# Mutating an antibody Fv against riboflavin kinase

Our target was riboflavin kinase from Lentilactobacillus, possibly a single domain of it: MDPKQINNLPDDHEKLTTEDLLKYRYETKGELINAQMDGQSIINPKDDPTRIPDSGEYTGIVKIADQERITPVTVKNSSKTKASAVIYLNLHGFTKLPHYSPIPVSIKWIKRR

We started from this Fv, with each chain numbered sequentially: VH: EVQLVESGGGLVQPGGSLRLSCAASGFTFDKYFMHWVRQAPGKGLEWIGEILVKYEKPNVHEKFKDRFTISVDKAKNSAYLQMNSLRAEDTAVYYCTRLLPFNKEGFYLDVWGQGTLVTVSS VL: DIQLTQSPSSLSASVGDRVTITCRASESIIYQGLNYLQWYQQKPGKAPKLLIYAASTLQSGVPSRFSGSGSGTDFTLTISSLQPEDFATYYCQQSFSPPTFGQGTKLEIK

The predicted pose of the binder on its target:
Amino acid sequence: MDPKQINNLPDDHEKLTTEDLLKYRYETKGELINAQMDGQSIINPKDDPTRIPDSGEYTGIVKIADQERITPVTVKNSSKTKASAVIYLNLHGFTKLPHYSPIPVSIKWIKRR
Amino acid sequence: EVQLVESGGGLVQPGGSLRLSCAASGFTFDKYFMHWVRQAPGKGLEWIGEILVKYEKPNVHEKFKDRFTISVDKAKNSAYLQMNSLRAEDTAVYYCTRLLPFNKEGFYLDVWGQGTLVTVSS
Amino acid sequence: DIQLTQSPSSLSASVGDRVTITCRASESIIYQGLNYLQWYQQKPGKAPKLLIYAASTLQSGVPSRFSGSGSGTDFTLTISSLQPEDFATYYCQQSFSPPTFGQGTKLEIK
């Protein structure tokens, strides 16, 4: 995929499908809220609910601070109308991050697993 | 007013089990991490673990992971410490305390319960 | 785990004295200018009480004779004029990773 096409989404005034978010590698913004290196860590999305994929398992490009990894991510409780989604991942491969801090993160969605 | 009240401590034999409760009031329970910290007689403070209430996501120190579990009941505004296979060295006062994440000013244990004593003795 | 080492382990002082207690972290506990270091006071038979958070910020209701300083790995709690009610054990605690406590400093009033 041409990097210049990232986030070049179709003109849609209501919402985007999960397929669109994957196709265009949409960059979903959020905050890391539970930085556990040996367990599941939690990202709280800070994006429009229509820009968060449906609940399921994904592969994403996850950027936290100055670190970037391709990693499995799980989306739970996704809704196109309510800001209810929670994202889980394992931080294997990332260097130690401060716990409890709201660390800005982003996820570019590659594919559904 | 904000309160945390521990209960469930007592005398137990080695190898036994005990469940401690921490009743919370006066604040929005699901915005917090609830923590368990213990203190053996004459000794310092020892962190056991925590739970992020909203997501019910526990994190128990590796030292206790095989014997202790942490849970919450959001409807009762309560956190629990389940202790199994107890040993004499688990004799301590057990405290619950809270921590608010996402605070630009810092992350600290601002409210503590009074503690509940667990004695593990033959 | 980030280890916190307090010094001294115990001390005796007189009312009116200036007292300092140090805490050293095994690795840096600062992120974006915020030091993840707290100080607690514990009197016999009581739960710990938060005195200072973020290295230097006094908790509400704590007397101004208490102050905290330091950054990164080296931190200090100071009591500028010791009072009889300051007899207690003092703990530093970090929240950069899952919490750990220093071993404590017992302050005895002569």

Nobody measured binding here; every structure and outcome came from a prediction.

## 1. VH L99F / VL Y31Q

It seemed from the prediction that VH L99F / VL Y31Q bound far less strongly than the working design, our starting Fv. VH Leu99 had rested against target Tyr100, and VL Tyr31 against target Pro98. With a bulkier side chain at the first site and no ring at the second, no reliable pose emerged. Either mutation could have been responsible.

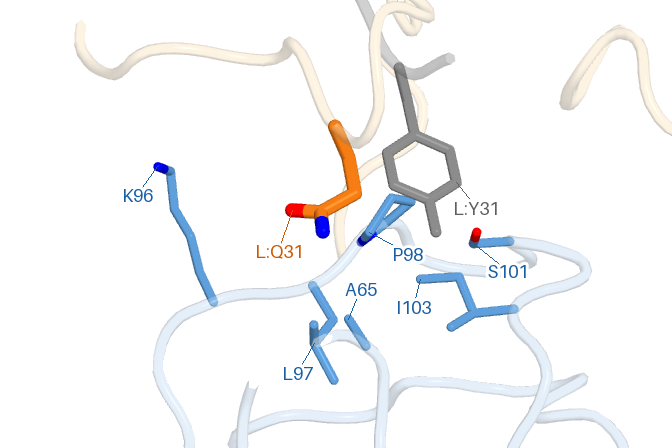
VL Y31Q near target Leu97, Pro98 and Ser101, with the old side chain gray, the new one orange and target residues blue. Each close-up shows one of several predicted models, with close polar atoms joined by dashes; the discussion ignores those that don't recur across predictions.

## 2. VL Y31E

The predicted effect of VL Y31E was strongly unfavorable for binding. Again the complex could not be modelled with confidence, and this time we could point to one position. Aromatic rings stack well on proline, so replacing this CDR-L1 tyrosine with a charged glutamate probably removed a good partner for target Pro98.

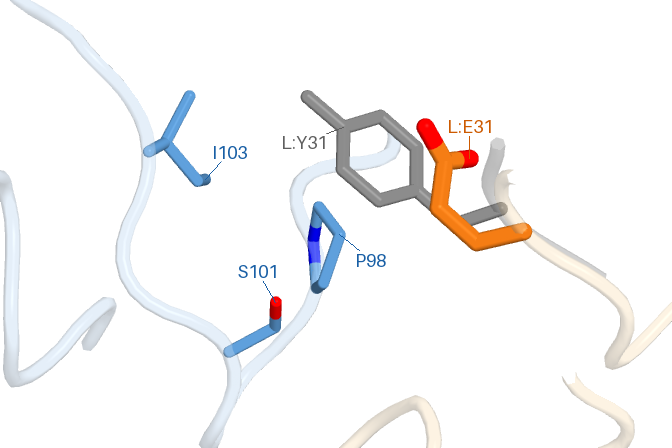
VL Y31E beside target Pro98, Ser101 and Ile103.

## 3. VH F33N/L52Y

Carrying VH F33N/L52Y, the Fv was predicted to be a far weaker binder than the working design. VH Phe33 had lain against target His99 and Tyr100, while VH Leu52 only grazed target Ile33, Asn34 and Ile42. Losing one ring or crowding in another might have hurt, but without a dependable pose we could not say which.

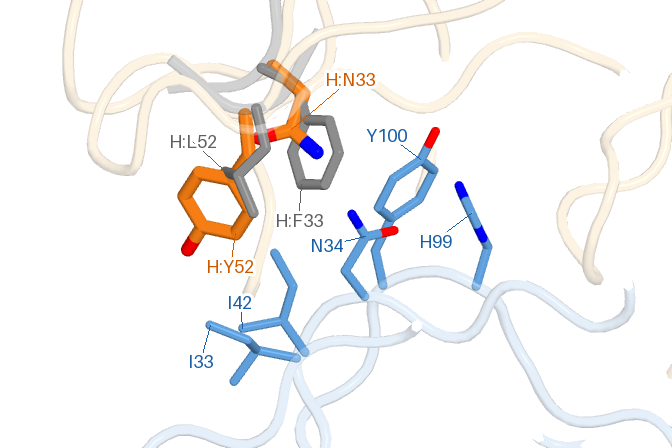
VH F33N/L52Y with target Ile33, Asn34, Ile42, His99 and Tyr100.

## 4. VH Y55W

Computationally, the Fv carrying VH Y55W bound comparably to the working design. In CDR-H2, the tyrosine had covered target Ile33, Ile42 and Val86. Tryptophan kept Ile33 and Val86 and traded Ile42 for Asn44, while VH Phe33 slipped off target His99. This largely hydrophobic patch apparently accepted either ring, and we kept the tyrosine.

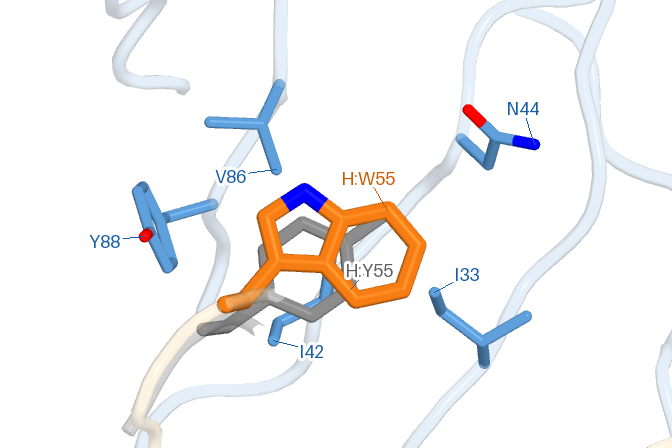
VH Y55W among target Ile33, Ile42, Asn44 and Val86.

## 5. VL S95T

It seemed from the prediction that VL S95T bound more strongly than the working design, so we carried it forward. Both serine and threonine touched target Tyr100 from CDR-L3; the contacts that changed lay elsewhere. VH Lys57 gained a hydrogen bond to target Gln36, and VL Phe96 reached target Lys96. Meanwhile, VH Phe33 left target His99, and VH Phe102 lost its backbone hydrogen bond to target Tyr100. Perhaps the extra methyl group improved the fit, though this mixed exchange offered no clear explanation.

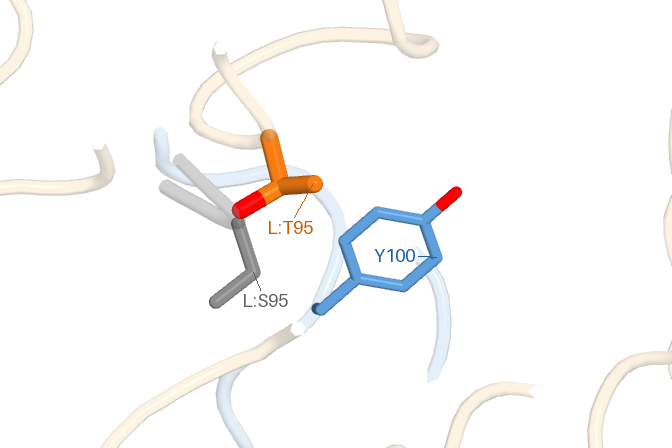
VL S95T next to target Tyr100.

## 6. VH F102P / VL S97M

The predicted effect of VH F102P / VL S97M on binding was severely unfavorable, and no trustworthy pose remained. VH Phe102 had contacted target Ile33 and Pro102, whereas VL Ser97 merely brushed target His99 and Tyr100. Proline restricts the backbone and lacks an amide hydrogen, so it may have distorted CDR-H3. The longer methionine was a suspect too.

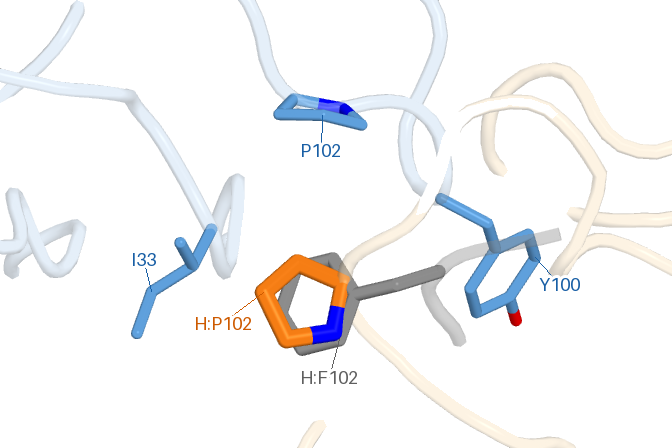
VH F102P with target Ile33, Tyr100 and Pro102.

## 7. VL Y31M/Y36L

Carrying VL Y31M/Y36L, the Fv was expected to bind far more weakly than the working design. Both CDR-L1 tyrosines had pressed against target Pro98, and with both gone the placement became uncertain. The replacements were hydrophobic, which suggested that a flat ring or its hydroxyl mattered at one or both positions.

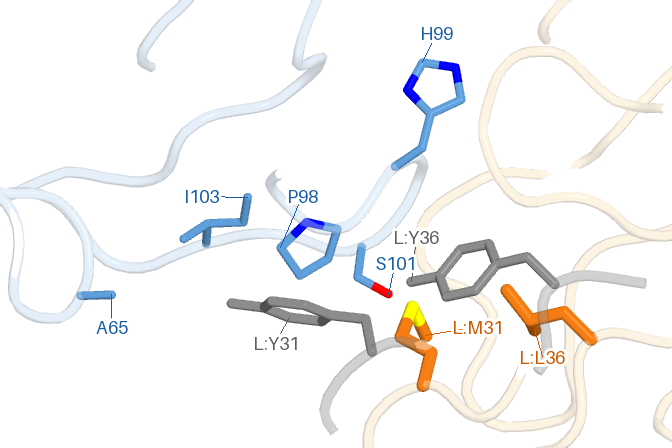
VL Y31M/Y36L around target Pro98, His99 and Ser101.

## 8. VH L99F

Computationally, VH L99F on its own compared very unfavorably with the working design. Yet phenylalanine still met target Tyr100, as leucine had, and VL Tyr36 even gained packing against target Ser101. The contacts did not explain the loss. One possibility was that the ring was too bulky for this spot in CDR-H3.

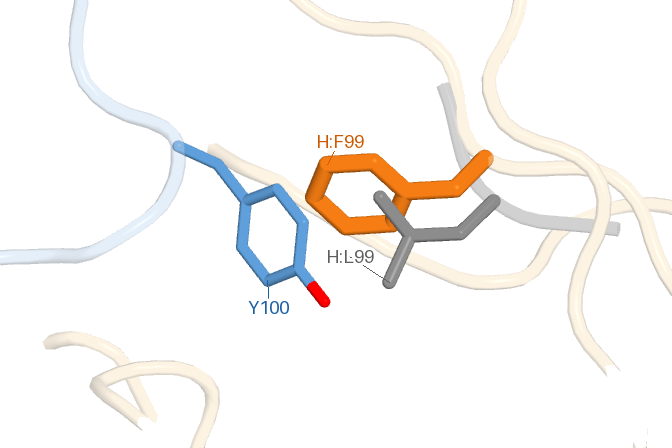
VH L99F beside target Tyr100.

## 9. VH K57F / VL P98L

It seemed from the prediction that VH K57F / VL P98L bound more strongly, and this became the working design. VH Lys57 had hydrogen-bonded to target Gln36 and the backbone of Gln40, while lying along Gln40 and Ile42. Phenylalanine gave up those bonds but spread across target Asn34, Gln40, Ile42 and Tyr88. VL Leu98 touched target His99, as the proline had.

Nearby, VH Asn59 formed hydrogen bonds to target Asn34 and Gln36, and VH His35 reached target Tyr100, though VH Phe33 let go of target Asn34. Broader packing, with a neighbor taking over the polar work, was a plausible explanation, but we could not divide the credit between the mutations.

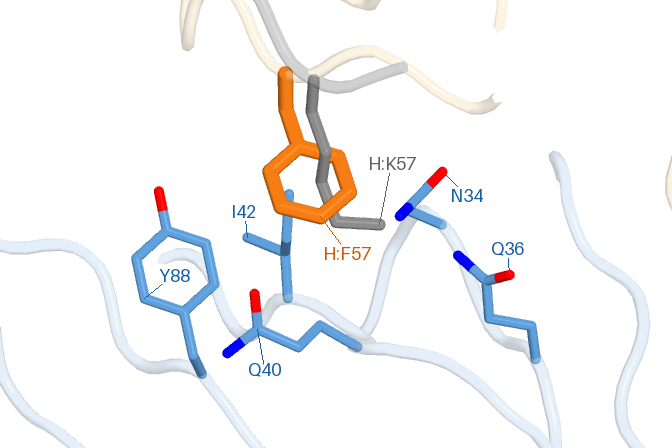
VH K57F among target Asn34, Gln36, Gln40, Ile42 and Tyr88.

## 10. VH L99A / VL S97Y

The predicted effect of VH L99A / VL S97Y was heavily unfavorable for binding. VL Tyr97 settled against target Lys96 and Pro98, where serine had only skimmed His99 and Tyr100, and VL Tyr31 reached target Ser101. But VH Ala99 lost hold of target Tyr100. VH Phe102 and Phe107 also came away from target Pro102 and Ser101, respectively, and VH Asn59 lost its bond to target Asn34. The new VL contacts apparently could not offset a loosened VH.

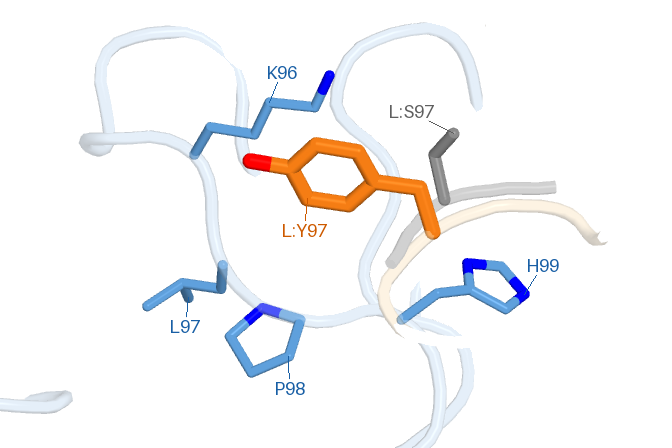
VL S97Y with target Lys96, Leu97, Pro98 and His99.

## 11. VH F102Q/F107P

Carrying VH F102Q/F107P, the Fv was predicted to be a stronger binder, and we kept both CDR-H3 mutations. By this point VH Phe102 packed only against target Pro102. Glutamine kept that contact, regained target Ile33 and the backbone hydrogen bond with target Tyr100, and added a hydrogen bond to the backbone of target Leu32. At VH 107, proline held on to target Tyr100 but released Ser101, against which VL Tyr36 now packed.

Glutamine can lay its methylenes on a surface while its amide finds a polar partner, which seemed to suit this site. Proline may have steadied the loop, but neither mutation was tried alone.

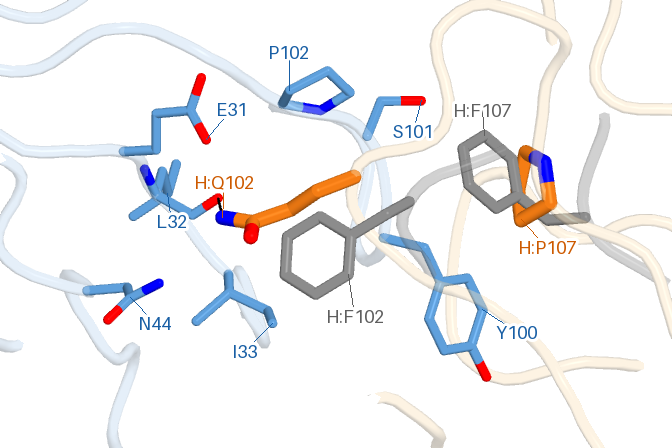
VH F102Q/F107P with target Leu32, Ile33, Tyr100, Ser101 and Pro102.

## 12. VL F96Q/P99Y

Computationally, the Fv carrying VL F96Q/P99Y bound far worse than the working design. VL Phe96 had spanned target Lys96, Leu97 and Pro98, with its backbone hydrogen-bonded to that of target His99, and VL Pro99 had sat against target Tyr100. The variant had no convincing pose. Lost aromatic packing, a reshaped CDR-L3, or both could have been the cause.

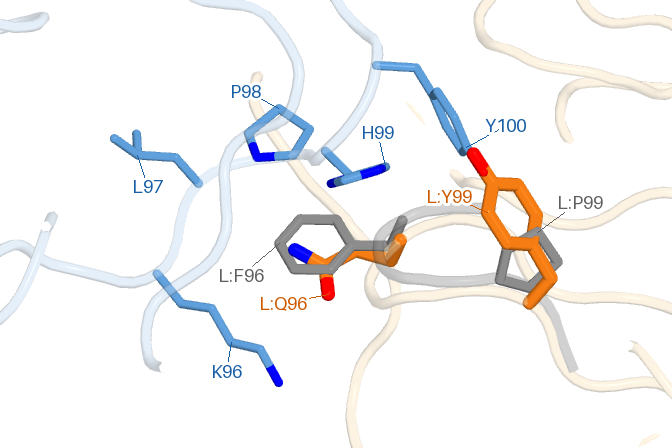
VL F96Q/P99Y, laid onto the working design's pose, with target Lys96 through Tyr100.

## 13. VH L52W

It seemed from the prediction that VH L52W bound much less strongly than the working design. Leucine had touched target Ile33; tryptophan touched both Ile33 and Ile42, but VH Phe33 lost its own contact with target Ile33. The large ring may have crowded its neighbor, which would also fit the result with tyrosine here in step 3.

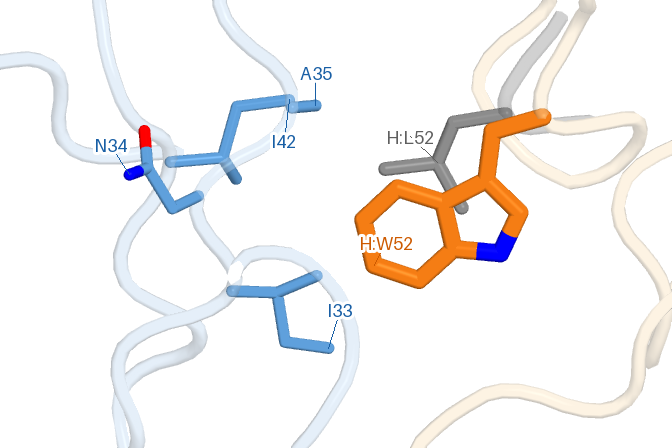
VH L52W near target Ile33, Asn34 and Ile42.

## 14. VL E27S/T95E

The predicted effect of VL E27S/T95E was sharply unfavorable for binding. VL Glu27 had formed a salt bridge with target Lys96, and serine made no lasting contact in its place. VL Glu95 still touched target Tyr100, but brought a charge where threonine had been small and neutral. Either change could have been costly.

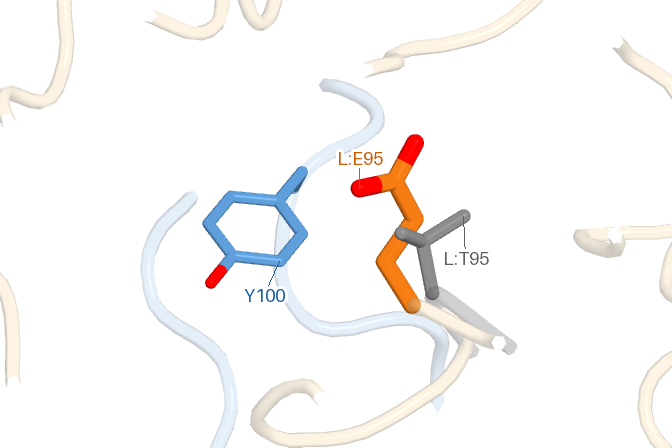
VL T95E beside target Tyr100.

## 15. VH Y55N/L99S

Carrying VH Y55N/L99S, the Fv was modelled as a much weaker binder than the working design. VH Tyr55 had covered target Ile42 and Val86 and hydrogen-bonded to Asn44; asparagine kept only Ile42. VH Ser99 fell away from target Tyr100, and VH Phe33 and Pro101 both left target Ile33. The small polar replacements probably left too little surface against two hydrophobic sites.

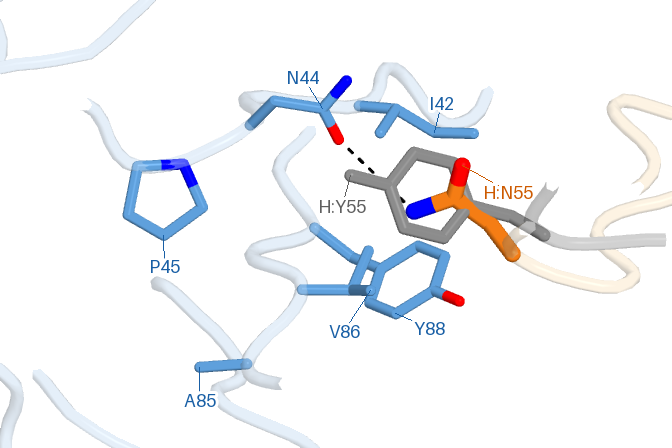
VH Y55N with target Ile42, Asn44, Val86 and Tyr88.

## 16. VH Y55G/L99I

Computationally, VH Y55G/L99I compared very poorly with the working design. Glycine gave up the tyrosine's contacts with target Ile42, Asn44 and Val86 and scarcely reached Tyr88, while VH Phe57 lost target Asn34. VH Ile99 preserved leucine's contact with target Tyr100. That made the missing ring the likelier cause, although isoleucine's different branching could also have mattered.

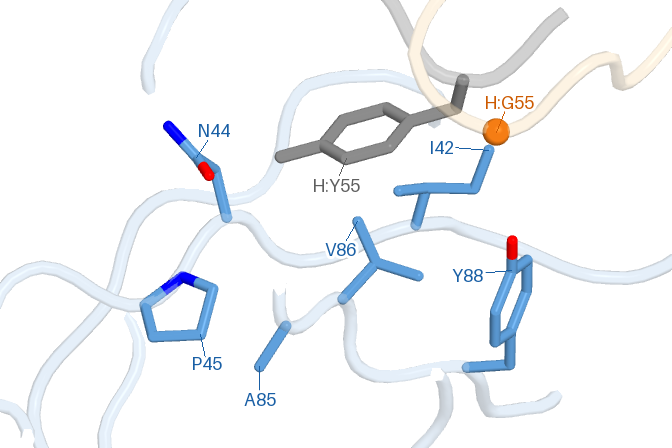
VH Y55G with target Ile42, Asn44, Val86 and Tyr88.

## What the predictions favored

The best design came from step 11 and carried VH K57F/F102Q/F107P and VL S95T/P98L. It had a confidently modelled interface and was predicted to bind far better than the starting Fv: VH: EVQLVESGGGLVQPGGSLRLSCAASGFTFDKYFMHWVRQAPGKGLEWIGEILVKYEFPNVHEKFKDRFTISVDKAKNSAYLQMNSLRAEDTAVYYCTRLLPQNKEGPYLDVWGQGTLVTVSS VL: DIQLTQSPSSLSASVGDRVTITCRASESIIYQGLNYLQWYQQKPGKAPKLLIYAASTLQSGVPSRFSGSGSGTDFTLTISSLQPEDFATYYCQQTFSLPTFGQGTKLEIK

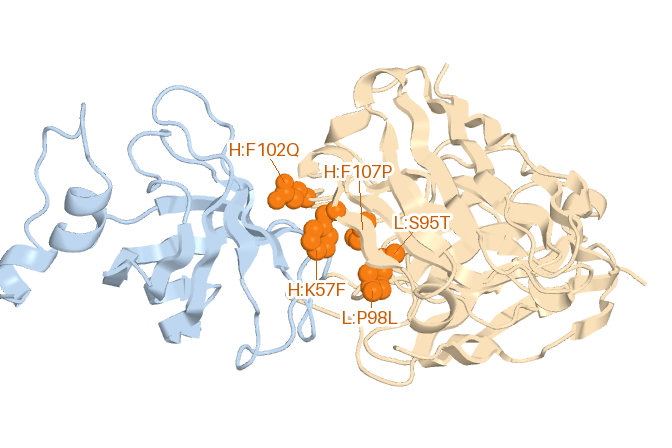
The whole final complex, with the target pale blue, the Fv pale orange and side chains that differ from the start as orange spheres.

So what did this target want? The predictions favored enclosing its loop from Lys96 to Pro102. Target Tyr100 was the center, surrounded by VH Phe33, His35, Leu99 and Pro107 and by VL Thr95 and Pro99, with VH Glu50 hydrogen-bonded to it and to target His99. Target Pro98 was served by aromatic rings at VL 31, 36 and 96, and target Lys96 by an acid at VL 27.

On the adjoining surface around target Ile33, Ile42, Val86 and Tyr88, the favored arrangement had leucine at VH 52, tyrosine or tryptophan at VH 55, and phenylalanine at VH 57. VH Asn59 and Gln102 supplied hydrogen bonds. Several of these preferences rested on paired mutations and so remained tentative.

The clearest things to avoid, according to the predictions, were glutamate at VL 31, tryptophan at VH 52 and phenylalanine at VH 99. Every variant that replaced VH Leu99, or removed the ring at VL 31 or VH 55, fared far worse. The modelled interface favored side chains that fitted their sites, and extra bulk could do harm even when it added contacts.